Side-chain replacements in a minibinder against an ABC transporter ATPase

The target is an ABC transporter ATPase from the Bacteroidota/Chlorobiota group, possibly a single domain of it.

Target sequence: MGRTDFNQLPDHARLWAFTSGKKLNEDQQQLVETTVGEFLDGWAAHGADLTAAAEIVHDCFLLVGVDQDLTAPSGCSIDAMTRFLRDFGSKIGVDFLDSPNCSFRVGEEITSVDRATFRKLAEEGKVDSDTTVFDLTVPTVGDLRGGKFETSADNTWYAKAFPLSQPTP

Starting binder sequence: NPSAFFKIVKNMSSEELQELKLQIIKFLRKIMEDAGASEEEIDEMEREVDRFFKLLRIRFFSN

All structures and binding changes described here are computed predictions, not laboratory measurements.

Candidate 1. Isoleucine in place of Leu22, with tyrosine in place of Arg59, yields a binder predicted to grip the target more firmly than the starting design. In helix 2, Ile22 keeps the packing on target Trp157 and Ala161 and adds Lys160. In helix 3, Tyr59 trades a salt bridge with target Asp79 for a hydrogen bond to it and packs on Ile78 and Asp79. Broader packing may explain the gain, though neither replacement is isolated. This candidate becomes the parent sequence, the best so far and the basis for further replacements.

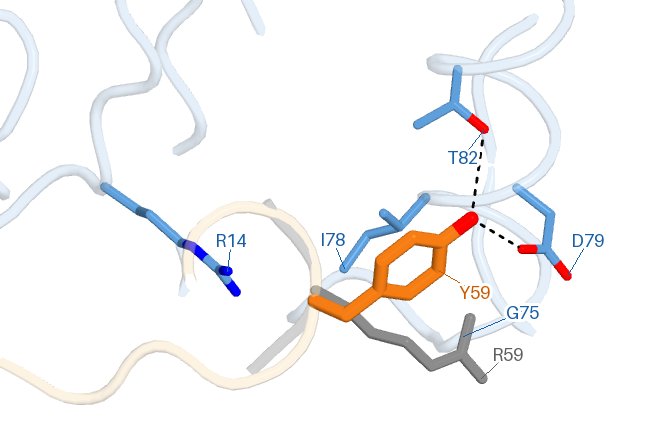
Tyrosine in place of Arg59 near target Ile78 and Asp79, with the old side chain gray, the new one orange and target residues blue. Here and below, any dashes link polar atoms that lie close in one sampled model; the text follows the consensus of the predictions, so the two can differ.

Candidate 2. Leucine in place of Asp43 and tryptophan in place of Phe61: predicted binding holds steady versus the parent sequence. Leu43, in helix 3, rests on target Ala116 as aspartate did. Trp61, in the C-terminal loop, still packs on target Arg14, adding a backbone hydrogen bond to it and contact with Pro139, without evident benefit. Neither is kept.

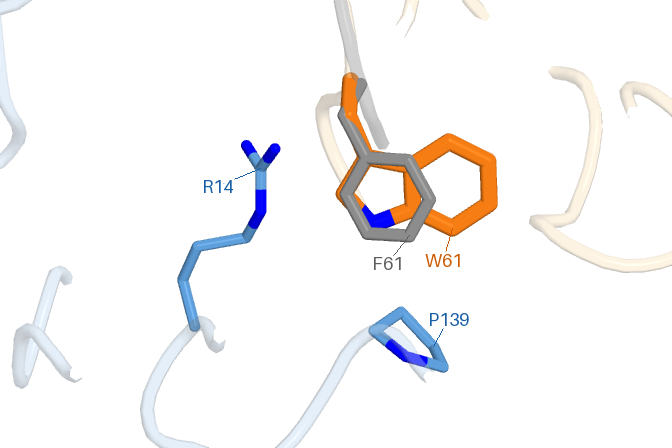
Tryptophan in place of Phe61, with target Arg14 and Pro139.

Candidate 3. Swapped into the parent sequence, lysine in place of Asp50 and arginine in place of Lys54 are predicted to impair binding severely. These helix 3 positions originally hydrogen-bond to target Asn101 and the Ser99 backbone, respectively. The candidate cannot be placed reliably, so its contacts are unknown, but a positive charge at position 50 could repel the adjacent target Arg115. Both are discarded.

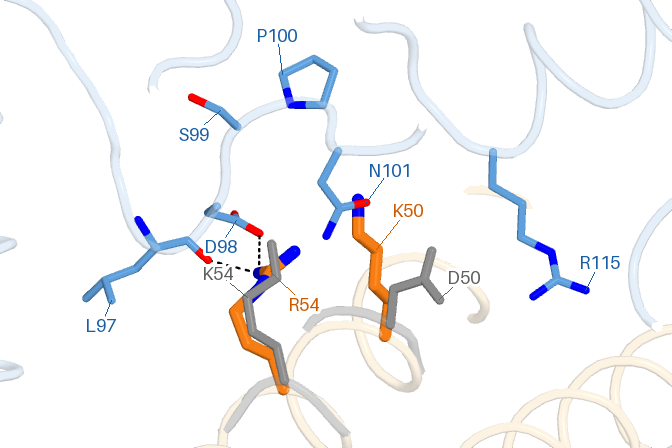
Lysine in place of Asp50 and arginine in place of Lys54, with target Ser99, Asn101 and Arg115.

Candidate 4. Arginine in place of Glu46, with glutamine in place of Asn63, yields a binder expected to hold the target less firmly than the parent sequence. Glu46, in helix 3, forms salt bridges with target Arg115 and Arg119, whereas Arg46 sets a like charge beside Arg119. The terminal residue only grazes the target in either form, making charge reversal the likelier cause. The pair is dropped.

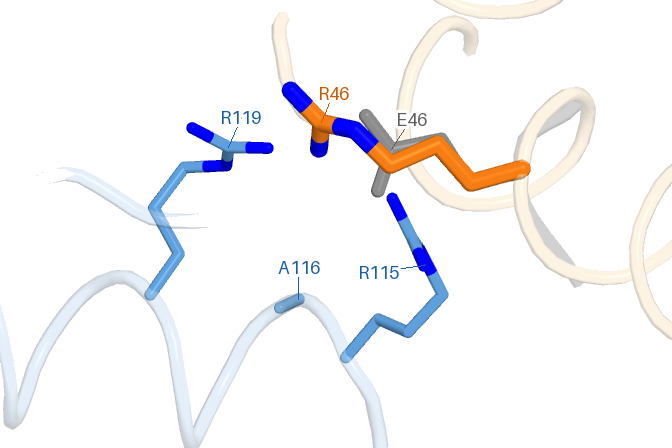
Arginine in place of Glu46, with target Arg115, Ala116 and Arg119.

Candidate 5. Glutamine in place of Glu46 and lysine in place of Ile58: predicted binding deteriorates sharply versus the parent sequence. No dependable binding geometry emerges. Glutamine cannot retain the salt bridges of Glu46, and lysine brings charge to a helix 3 position that packs on target Trp16 and Phe18. Either could be responsible, and neither is kept.

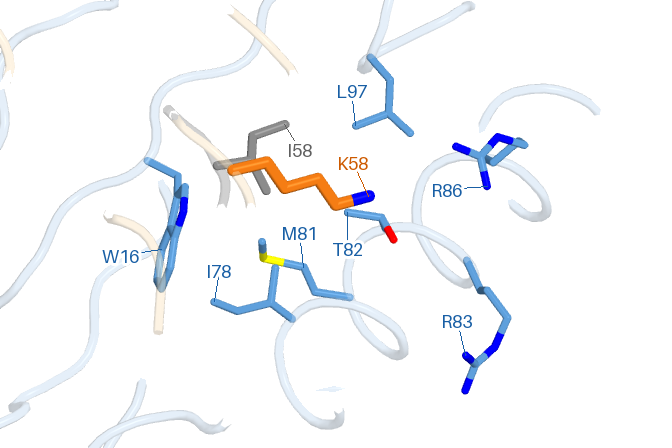
Lysine in place of Ile58, laid onto the parent sequence's pose near target Trp16, Ile78, Met81 and Leu97.

Candidate 6. Introduced into the parent sequence, aspartate in place of Arg29 and tyrosine in place of Glu46 leave modelled binding essentially unaltered. Asp29 removes a helix 2 positive charge near target Arg119 but makes no lasting contact. Tyr46 packs on target Arg115 and Ala116 and hydrogen-bonds to Arg119, while binder Asp50 pairs with Arg115. Together these may offset the lost Glu46 salt bridges. The parent sequence stands.

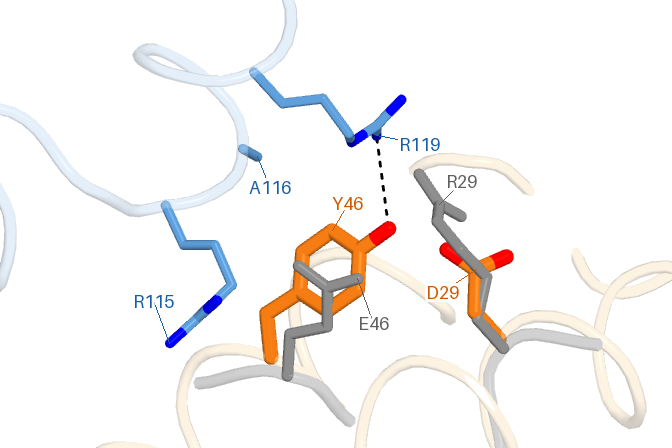
Aspartate in place of Arg29 and tyrosine in place of Glu46, with target Arg115, Ala116 and Arg119.

Candidate 7. Valine in place of Gln18, with serine in place of Arg57, yields a binder predicted to grip about as firmly as the parent sequence. Val18, in helix 2, keeps contact with target Trp157 and adds Thr137. Ser57, in helix 3, gives up packing and hydrogen bonding at Thr137, and its backbone takes over from binder Ile58 in bonding to target Arg14. Neither is retained.

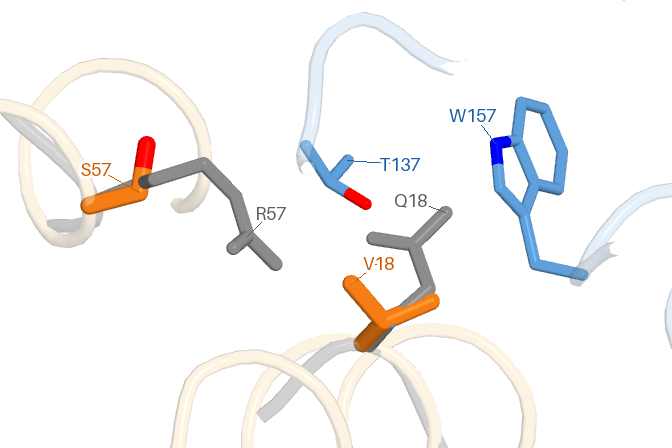
Valine in place of Gln18 and serine in place of Arg57, with target Thr137 and Trp157.

Candidate 8. Valine in place of Phe61 and glycine in place of Ser62: predicted binding improves over the parent sequence. Phenylalanine's packing on target Arg14 gives way to hydrogen bonds from the backbones of Val61 and binder Tyr59. Gly62 bonds through its backbone to target Gln68, where serine had no stable contact. A less bulky, more flexible loop may settle more easily against the target. Both replacements enter the parent sequence.

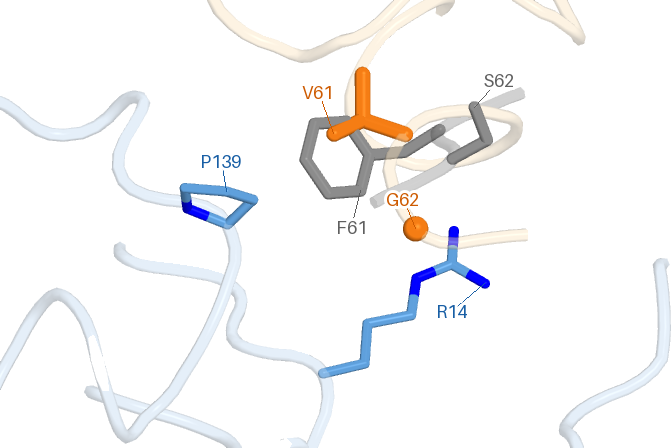
Valine in place of Phe61 and glycine in place of Ser62, with target Arg14 and Pro139.

Candidate 9. In the new parent sequence, leucine in place of Arg51 and valine in place of Arg57 are expected to impair binding. Leu51, in helix 3, still touches target Asp98 but cannot form the salt bridge. Val57 leaves target Thr137 and bonds through its backbone to Arg14, while binder residues 58, 59 and 62 lose backbone bonds to Arg14 or Gln68. Since candidate 7 tolerates losing Arg57, the missing Asp98 bridge or valine's poor fit to helices may matter more. Both are discarded.

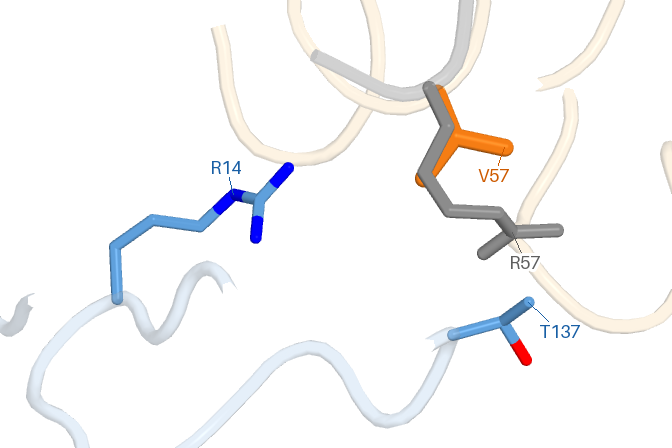
Valine in place of Arg57, with target Arg14 and Thr137.

Candidate 10. Phenylalanine in place of Lys21, with valine in place of Ile22, yields a binder whose computed grip roughly matches that of the parent sequence. Phe21, in helix 2, turns a like-charge encounter with target Arg115 into packing. The shorter Val22 keeps target Lys160 and Ala161 but loses Trp157. The effects may cancel or both be small, and neither replacement is kept.

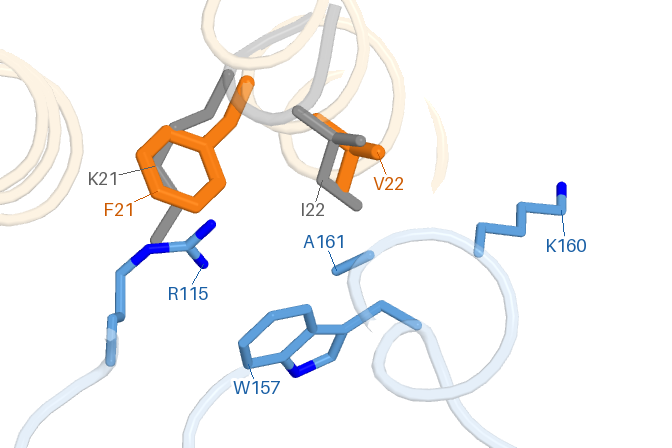
Phenylalanine in place of Lys21 and valine in place of Ile22, with target Arg115, Trp157, Lys160 and Ala161.

Candidate 11. Lysine in place of Asp43 and arginine in place of Tyr59: predicted binding stays level with the parent sequence. Lys43 adds a salt bridge with target Asp114. Arg59 restores the bridge with target Asp79 and packs on Gly75 and Ile78. Tyrosine thus appears dispensable here, although Lys43 could mask a cost. The parent sequence is unchanged.

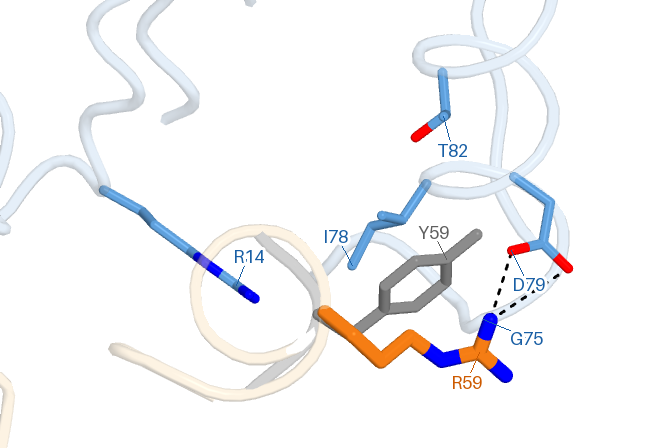
Arginine in place of Tyr59, with target Gly75, Ile78 and Asp79.

Candidate 12. Swapped into the parent sequence, glutamine in place of Glu19 and phenylalanine in place of Lys21 do not appreciably alter predicted binding. Gln19, in helix 2, loses the salt bridge with target Lys160 and scarcely reaches it. Phe21 again packs on target Arg115, but binder Ile25 stops doing so, which may limit any gain. Neither is carried forward.

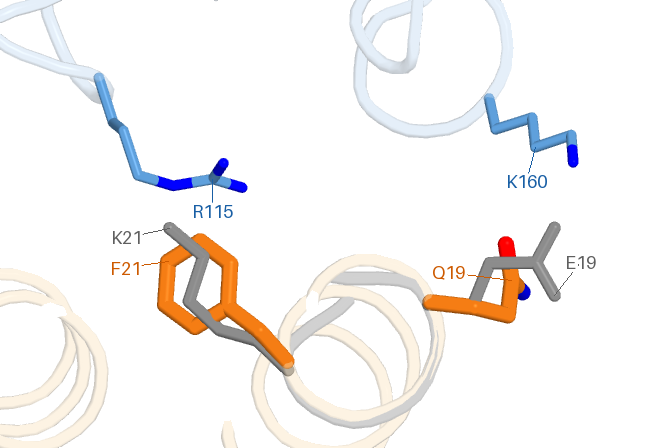
Glutamine in place of Glu19 and phenylalanine in place of Lys21, with target Arg115 and Lys160.

Candidate 13. Aspartate in place of Glu19, with isoleucine in place of Val61, yields a binder modelled to hold on about as firmly as the parent sequence. Asp19 loses packing on target Lys160 but keeps the salt bridge, and Ile61 keeps the backbone bond to target Arg14. These conservative replacements preserve the polar contacts and are not adopted.

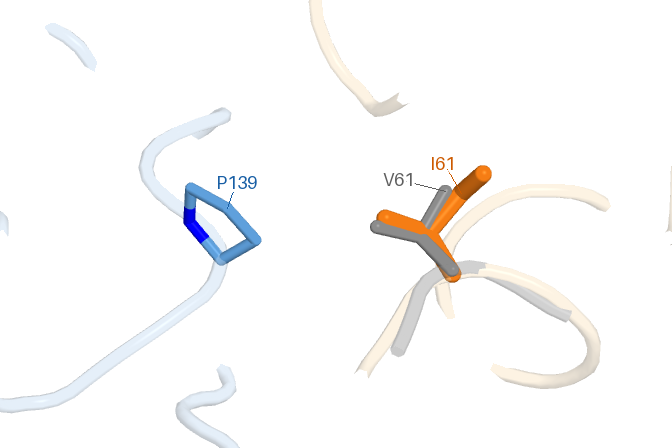
Isoleucine in place of Val61, with target Pro139.

Candidate 14. Proline in place of Asp50 and alanine in place of Val61: predicted binding deteriorates versus the parent sequence. Pro50 still packs on target Arg115, but proline lacks a backbone NH and may distort helix 3. Binder residues 54, 57 and 59 lose hydrogen bonds to target Ser99, Thr137 and Arg14, respectively, and Ala61 only brushes Arg14. The cause is not isolated, and both are dropped.

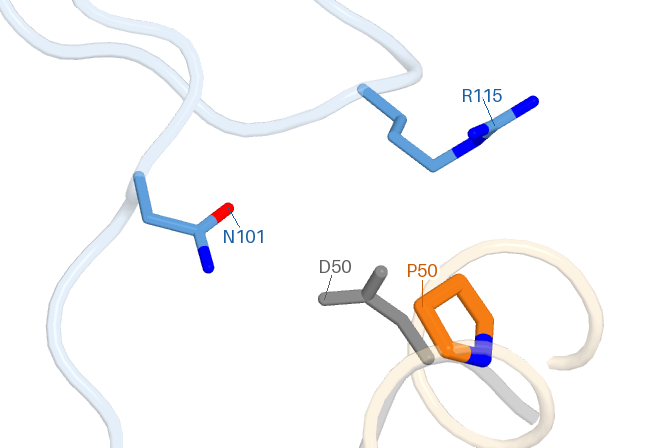
Proline in place of Asp50, with target Asn101 and Arg115.

Candidate 15. Introduced into the parent sequence, glutamate in place of Val61 and glutamine in place of Gly62 leave expected binding much the same. The loop's backbone bonds to target Arg14 and Gln68 disappear, and Gln62 just grazes Pro139. Glu61 may compensate by packing on Arg14 and Gln68 and hydrogen-bonding to the latter. The parent sequence stands.

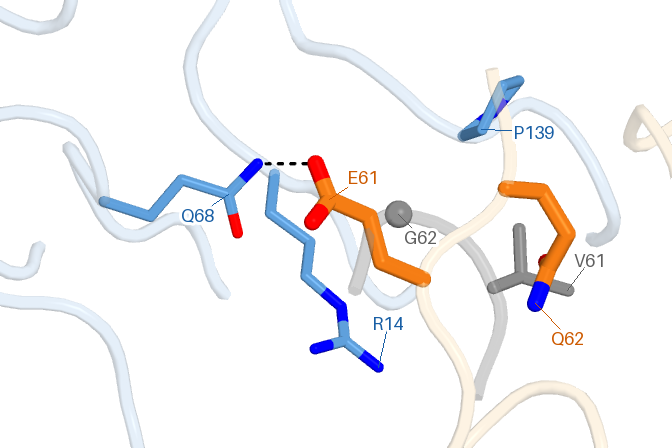
Glutamate in place of Val61 and glutamine in place of Gly62, with target Arg14, Gln68 and Pro139.

Candidate 16. Lysine in place of Arg47, with leucine in place of Asp50, yields a binder predicted to grip far less firmly than the parent sequence. Lys47, in helix 3, loses arginine's salt bridge with target Asp114. Leu50 still packs on target Arg115 but offers no opposite charge, and binder Asp43 loses contact with target Ala116. Poorer charge matching along the helix is a plausible cause. Both are discarded.

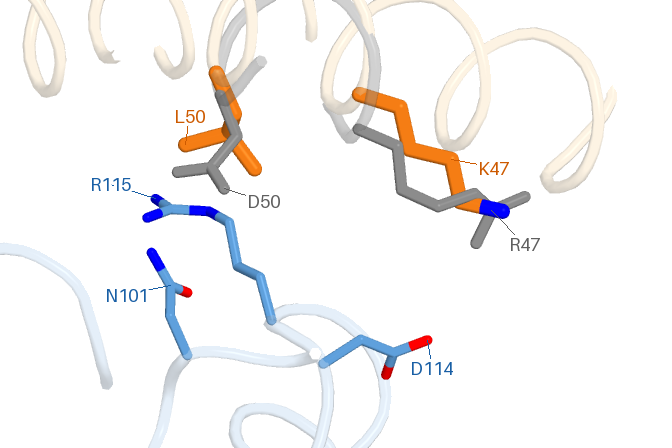
Lysine in place of Arg47 and leucine in place of Asp50, with target Asn101, Asp114 and Arg115.

Candidate 17. Phenylalanine in place of Asp43 and glutamate in place of Arg57: computed binding holds steady versus the parent sequence. Phe43 packs on target Asp114 instead of Ala116. Glu57 keeps packing on target Thr137 but loses the hydrogen bond, and its backbone bonds to Arg14 in place of those of binder residues 58 and 59. New salt bridges, from binder Arg47 to target Asp98 and binder Asp50 to target Arg115, may compensate. Neither replacement is kept.

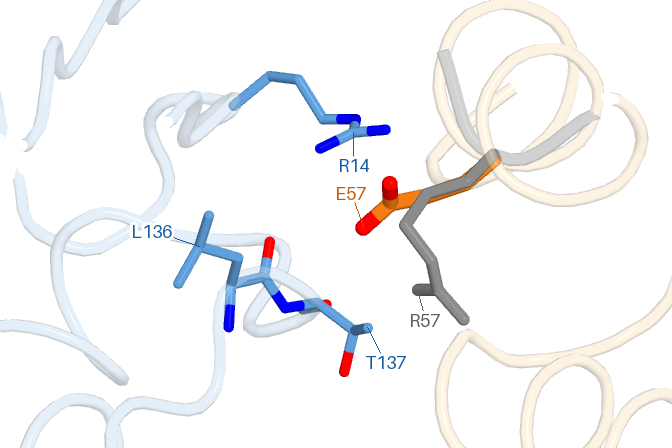
Glutamate in place of Arg57, with target Arg14, Leu136 and Thr137.

The best design overall is candidate 8, which carries Ile22, Tyr59, Val61 and Gly62. It has a confidently modelled interface and is predicted to bind far better than the starting design.

Final binder sequence: NPSAFFKIVKNMSSEELQELKIQIIKFLRKIMEDAGASEEEIDEMEREVDRFFKLLRIYFVGN

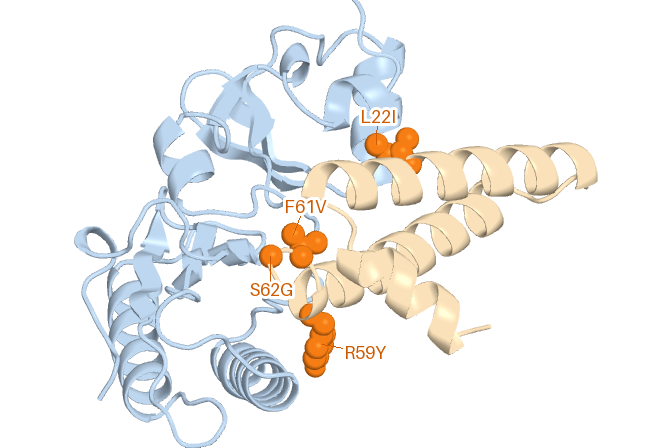
The final complex, with the target pale blue, the binder pale orange and side chains that differ from the start as orange spheres.

Because every candidate pairs two replacements, preferences at single positions remain inferences. The predictions favor a helix 3 that complements the target's charges: binder Glu46 and Asp50 facing target Arg115 and Arg119, and binder Arg47 and Arg51 facing target Asp114 and Asp98. Tyrosine is tolerated at position 46 alongside Asp29. The favored nonpolar contacts are binder Ile58 on target Trp16 and Phe18, and an aliphatic residue 22 beside target Trp157, Lys160 and Ala161. Position 59 suits a long side chain, tyrosine or arginine, that packs on target Ile78 and bonds to Asp79.

In the binder's loop, the predictions favor Val61 with Gly62, which offer backbone hydrogen bonds to target Arg14 and Gln68, though Ile61 or the pair Glu61 and Gln62 does about as well. Binder positions 18, 19, 21 and 43 appear permissive, and position 57 accepts serine or glutamate. The predictions weigh against positive charge at positions 46, 50 and 58, proline within helix 3, and losing the salt bridges of Arg47 or Arg51 without substitutes. Asp50 is best left in place, since every candidate that replaces it is predicted to bind more weakly.